Antibody Fv variants against an Onygenales TUDOR domain-containing protein

The target was the hypervirulence associated protein TUDOR domain-containing protein from Onygenales.

Target sequence, whose residues are named without a prefix: MPRRRPQTPTPPDLPDPPSGSEKKENYVAGDKVYFVLQGGIEWRTGSISNKTSSTLMAVVIDDETEAEENIRTEYIRLRKP

Starting Fv, numbered sequentially along its heavy (H:) and light (L:) chains: VH: QVQLQESGPGLVKPSETLSLTCTVSGFSLKNFEIHWVRQAPGKGLEWLGVISSRGNKVYNTPFTSRLTISVDTSKNQFSLKLSSVTAADTAVYYCARRELTAFLHWGQGTLVTVSS VL: EIVLTQSPDFQSVTPKEKVTITCRASQSVYENLHWYQQKPDQSPKLLIKHASKLESGIPSRFSGSGSGTDFTLTINSLEAEDAATYYCQQTISWLNTFGQGTKLEIK

All structures and changes in binding described here were predicted by computation, not measured.

The first mutant combined H:S52R, H:E99I and L:W94Q. In the starting baseline, H:S52 lay against I41 and hydrogen-bonded to E42, the backbone of H:E99 bonded to R44, and L:W94 rested on I41. The predicted effect was strongly negative. No reliable pose emerged, so contacts could not explain the loss or assign it to one edit.

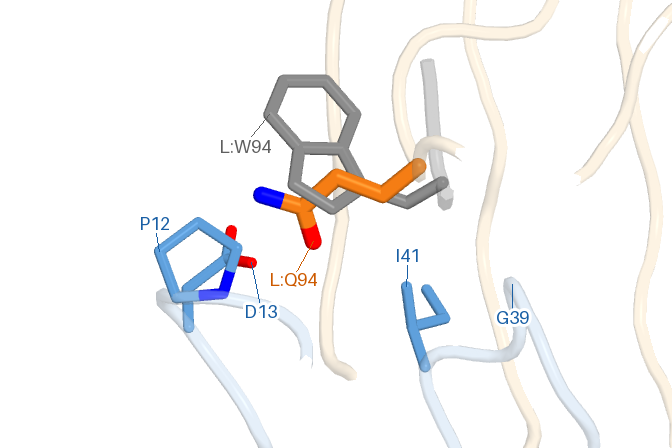
L:W94Q laid onto the baseline pose near P12, D13, G39 and I41, with the old side chain gray, the new one orange and target residues blue. In every panel, a dashed line is a polar contact in that particular model; the text goes by what most predictions agree on, which may be fewer bonds.

H:E33M, H:N56W and H:E99K came next. H:E33 and H:N56 both hydrogen-bonded to the I41 backbone, H:N56 also touched P15, and H:E99 made its backbone bond to R44. This mutant was expected to be a much weaker binder. It could not be placed on the target with confidence, leaving the cause open.

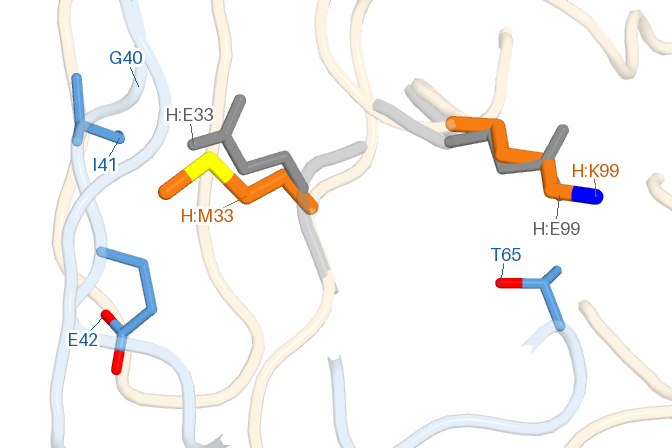
H:E33M and H:E99K laid onto the baseline pose, with G40, I41, E42 and T65.

Another mutant carried H:S52E, H:N56I and H:E99S, replacing residues that bonded to E42, the I41 backbone and R44, respectively. The predicted effect was again large and negative, with no trustworthy pose. A glutamate beside E42 might have been repelled, but that edit was not tested alone.

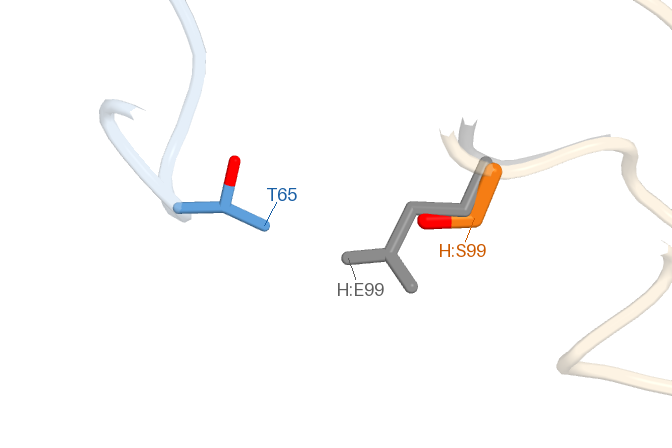
H:E99S laid onto the baseline pose beside T65.

L:I92V shortened a CDR-L3 residue whose backbone hydrogen-bonded to Q38. Predicted binding was essentially unchanged, and the edit was not kept. Valine preserved the bond and sat against Q38, consistent with a main-chain contact tolerating a small side-chain change.

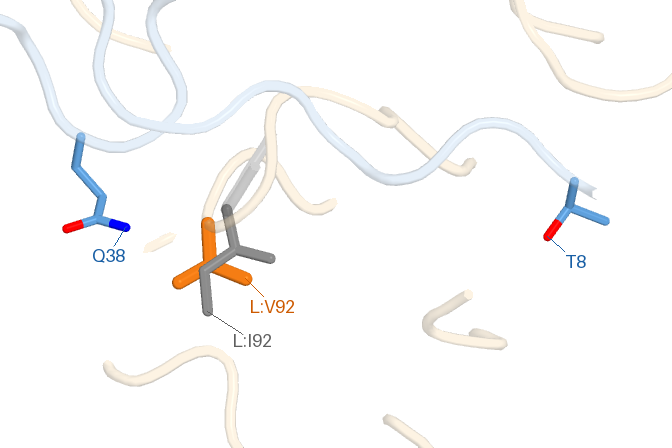
L:I92V with T8 and Q38.

L:N32F put an aromatic ring in CDR-L1, where asparagine had only grazed T8 and Q38. The mutant was expected to be a stronger binder and became the baseline. Phenylalanine packed against Q38, probably filling space that the smaller polar residue had left open. Elsewhere, H:N31 gained hydrogen bonds to R44 and the D62 backbone, while the bonds from H:E33 to I41 and H:E99 to R44 disappeared, as did the salt bridge from H:R54 to E42.

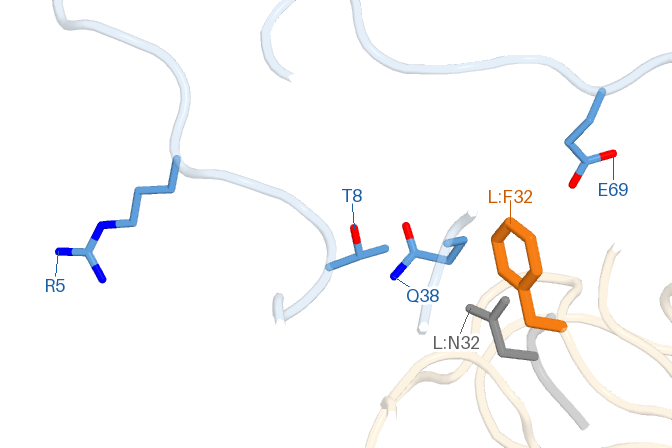
L:N32F with R5, T8, Q38 and E69.

L:Y30L, L:T91H and L:I92F were then made together. In this baseline L:Y30 had no lasting contact, L:T91 only brushed Q38 and G39, and L:I92 touched Q38 and bonded to it through the backbone. The predicted effect was positive, and all three edits were carried forward. In a shifted pose, L:L30 and L:F92 lay against R72, and L:H91 formed a backbone-to-backbone hydrogen bond with G39. L:E31 bonded to N70 and L:F32 reached L56, while H:N31 lost its recent contacts. A closer light-chain fit against the target's strands may explain the gain, though no single edit could be credited.

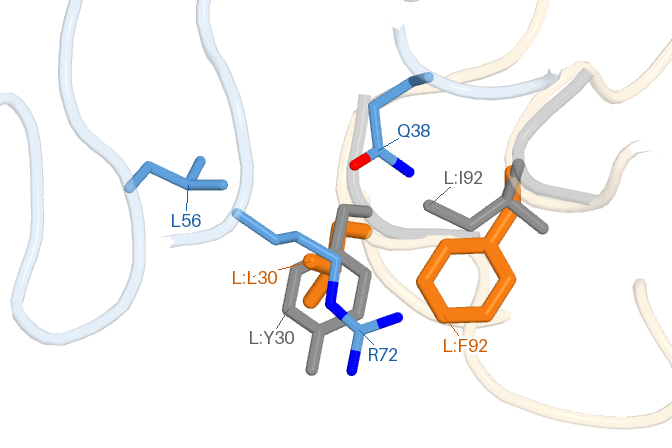
L:I92F and L:Y30L with Q38, L56 and R72, the old binder laid onto the new pose.

L:H50E replaced the CDR-L2 histidine that hydrogen-bonded to E69. The result was expected to be a weaker binder. The glutamate sat close to E69, the pose moved, and the light-chain contacts of L:L30 with R72, L:E31 with N70 and L:F32 with L56 were lost. Repulsion between the carboxylates was the likely cause.

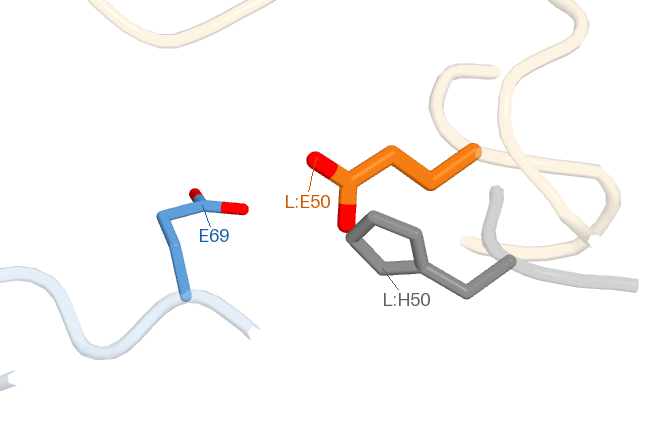
L:H50E beside E69.

H:R54Q changed a CDR-H2 arginine that, in this baseline, met E42 through packing, a backbone hydrogen bond and a salt bridge. The predicted effect was about neutral, so arginine stayed. Glutamine still touched E42 and added a hydrogen bond to the W43 backbone, which may have offset the lost charge pair.

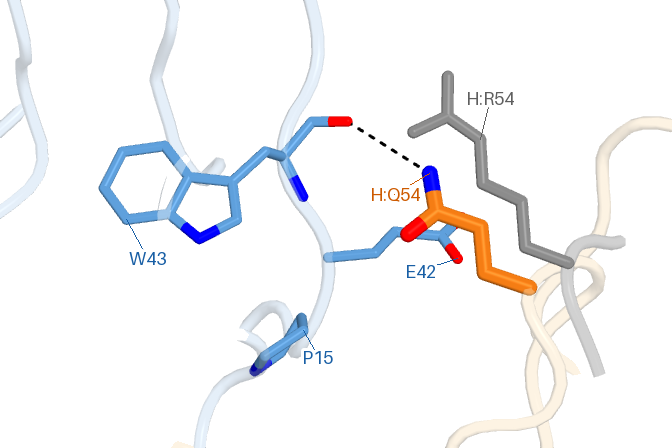
H:R54Q with P15, E42 and W43.

In the same loop, H:N56P replaced an asparagine that lay against I41 and bonded to its backbone. Here the predicted effect was negative. Proline hardly reached I41, H:E33 ended up near the like-charged E42, and L:L30 left R72. Proline cannot donate a hydrogen bond, and its rigid ring may also have strained the loop.

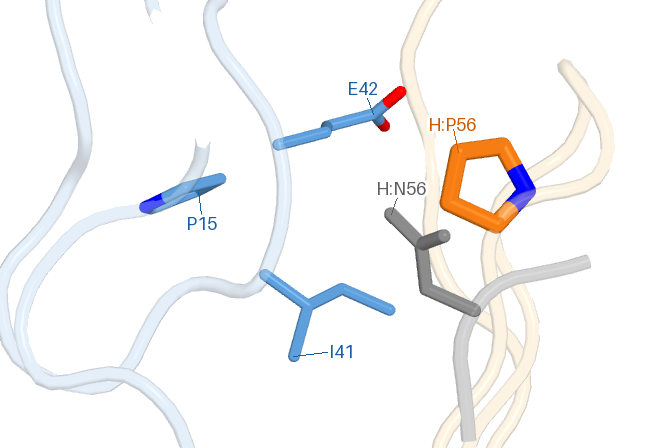
H:N56P with P15, I41 and E42.

L:S93R introduced a long, charged side chain where serine had made only glancing contact with G39. This mutant was expected to be a far weaker binder. Arginine formed a salt bridge with D13, but the hydrogen bonds from L:H91 to G39 and L:H50 to E69 were lost, along with the packing of L:F32 against L56. Accommodating arginine apparently cost more than the new charge pair returned.

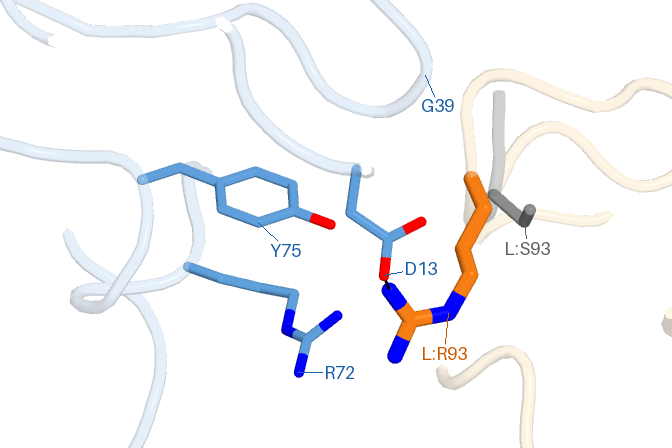
L:S93R with D13, G39, R72 and Y75.

H:R98D reversed the charge of a CDR-H3 residue that hydrogen-bonded to the Q38 backbone. Its predicted effect was negative. Aspartate found no stable partner and the pose shifted. H:E33 regained its bond to I41, but H:N56 and H:V58 stopped packing there, and L:E31 lost its bond to N70. The position probably needed arginine's reach and hydrogen-bond donors.

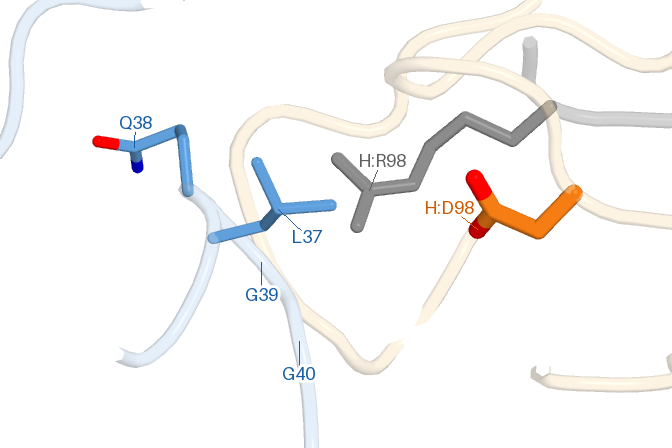
H:R98D with L37, Q38, G39 and G40.

L:W94Y exchanged one aromatic residue for another in CDR-L3, where tryptophan spanned P11, P12 and I41. A much weaker binder was expected. Tyrosine touched P12 and D13 but not I41, while L:F32 lost L56 and L:F92 traded packing against R72 for Q38. The smaller ring seemed unable to bridge the two target loops.

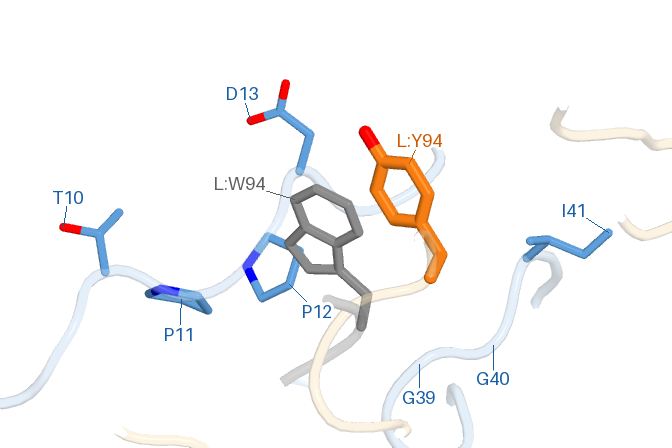
L:W94Y with P11, P12, D13 and I41.

H:S52Y enlarged the CDR-H2 serine that fitted against I41 and E42 and hydrogen-bonded to the latter. The predicted effect was strongly negative. Tyrosine lay along G40, I41 and E42 without that bond, and the pose changed. H:R97 gained a salt bridge with E64, but H:N56 lost its bond to I41, L:L30 left R72 and L:F32 left L56. The ring was probably too bulky for this spot.

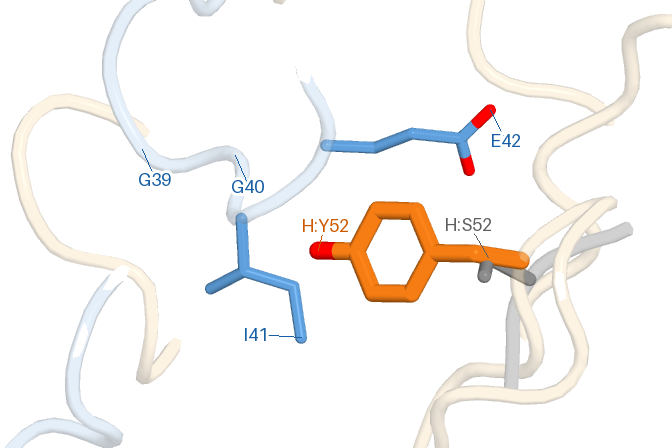
H:S52Y with G39, G40, I41 and E42.

L:W94V put a small branched side chain in place of the tryptophan covering P11, P12 and I41. The mutant was expected to be a weaker binder. Valine contacted G39 and I41 but neither proline, and H:N56 came away from I41 as H:E33 bonded to it. Hydrophobic character alone apparently could not replace the broad indole.

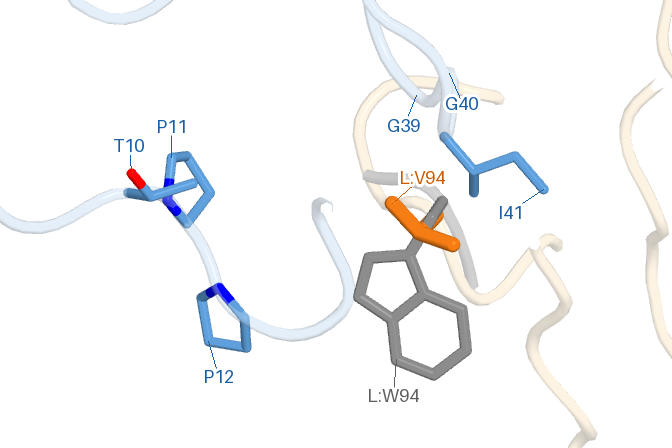
L:W94V with P11, P12, G39 and I41.

L:W94S tried a small polar residue at the same contact with P11, P12 and I41. The predicted effect was negative. Serine only skimmed P12 and the stretch from G39 to I41, again suggesting that lost packing was responsible. The contacts did not explain why tyrosine had fared worse than either valine or serine.

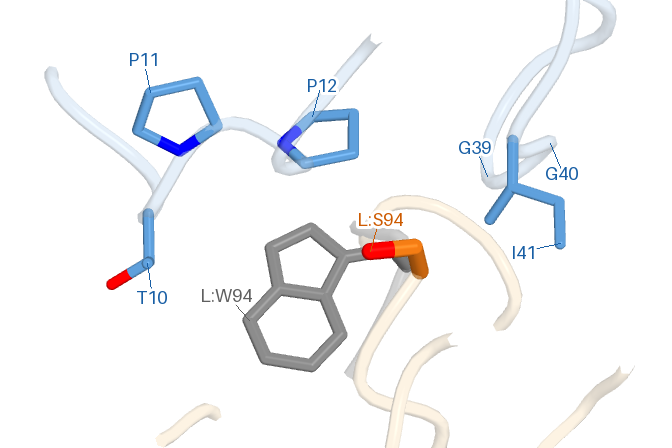
L:W94S with P11, P12, G39 and I41.

H:R54S, H:N56R and L:W94K together altered the salt bridge to E42, a hydrogen bond to the I41 backbone and the tryptophan's packing. The combination was expected to be a weaker binder. H:S54 hydrogen-bonded to E42, H:R56 lay against P15 and I41, and L:K94 touched I41 and paired with D13. Meanwhile, the bonds from L:E31 to N70 and L:H91 to G39 broke, and L:F32 lost L56. Removing the indole plausibly contributed, but the edits' shares could not be separated.

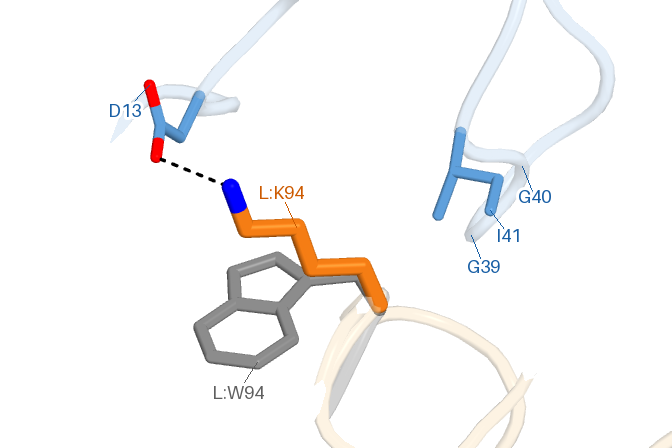
L:W94K with D13, G39, G40 and I41, the old binder laid onto the new pose.

L:F92I restored the starting residue where phenylalanine rested on R72 and bonded to Q38 through its backbone. The predicted effect was positive, and this mutant became the baseline. Isoleucine kept both contacts and added P9. L:I2 also reached P9, L:S28 met P6 and H:R98 packed against G39, although H:N56 lost its bond to I41. The more compact side chain may have let the target's proline-rich N-terminal segment settle against the light chain.

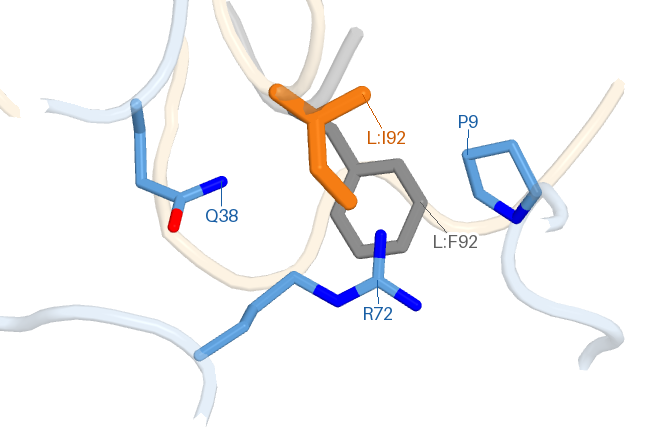
L:F92I with P9, Q38 and R72.

That mutant was the best overall. It differed from the start by L:Y30L, L:N32F and L:T91H, had a confidently modelled interface, and was expected to be a far stronger binder than the starting Fv.

Its sequence was: VH: QVQLQESGPGLVKPSETLSLTCTVSGFSLKNFEIHWVRQAPGKGLEWLGVISSRGNKVYNTPFTSRLTISVDTSKNQFSLKLSSVTAADTAVYYCARRELTAFLHWGQGTLVTVSS VL: EIVLTQSPDFQSVTPKEKVTITCRASQSVLEFLHWYQQKPDQSPKLLIKHASKLESGIPSRFSGSGSGTDFTLTINSLEAEDAATYYCQQHISWLNTFGQGTKLEIK

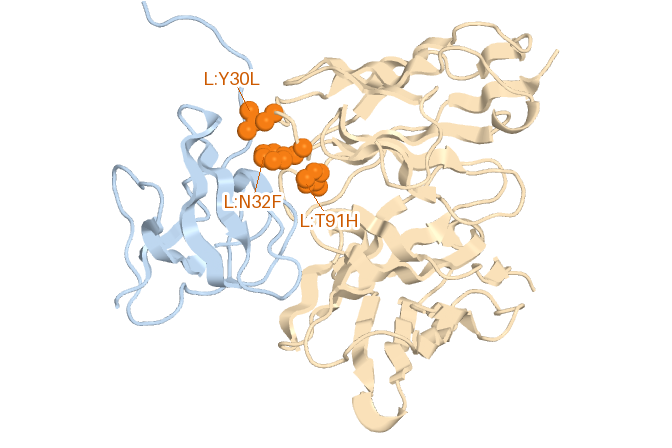
The whole final complex, with the target pale blue, the binder pale orange and the side chains that differ from the start as orange spheres.

The predictions favored a binder that held the target's Q38 to E42 loop with both chains. On the heavy chain, that meant a small hydrogen-bonding serine at H:52 beside E42 and a long donor, arginine, at H:98 for the Q38 backbone, with H:V50 and H:V58 lying against I41. Asparagine was preferred to proline at H:56, whereas H:54 accepted arginine or glutamine.

On the light chain, the predictions favored tryptophan at L:94 to span P12 and I41, phenylalanine at L:32 against Q38, L56 and N70, and histidine at L:50 opposite E69. A branched aliphatic residue suited L:92, where isoleucine outranked phenylalanine and had roughly matched valine in the starting design. Leucine at L:30, against T8 and R72, and histidine at L:91, bonded to Q38 and G39, were supported only as a pair. The predictions disfavored acidic residues at L:50 and H:98, bulk at H:52, arginine at L:93 and every tested replacement of L:W94, and neither mutant that gained a salt bridge to D13 came out ahead.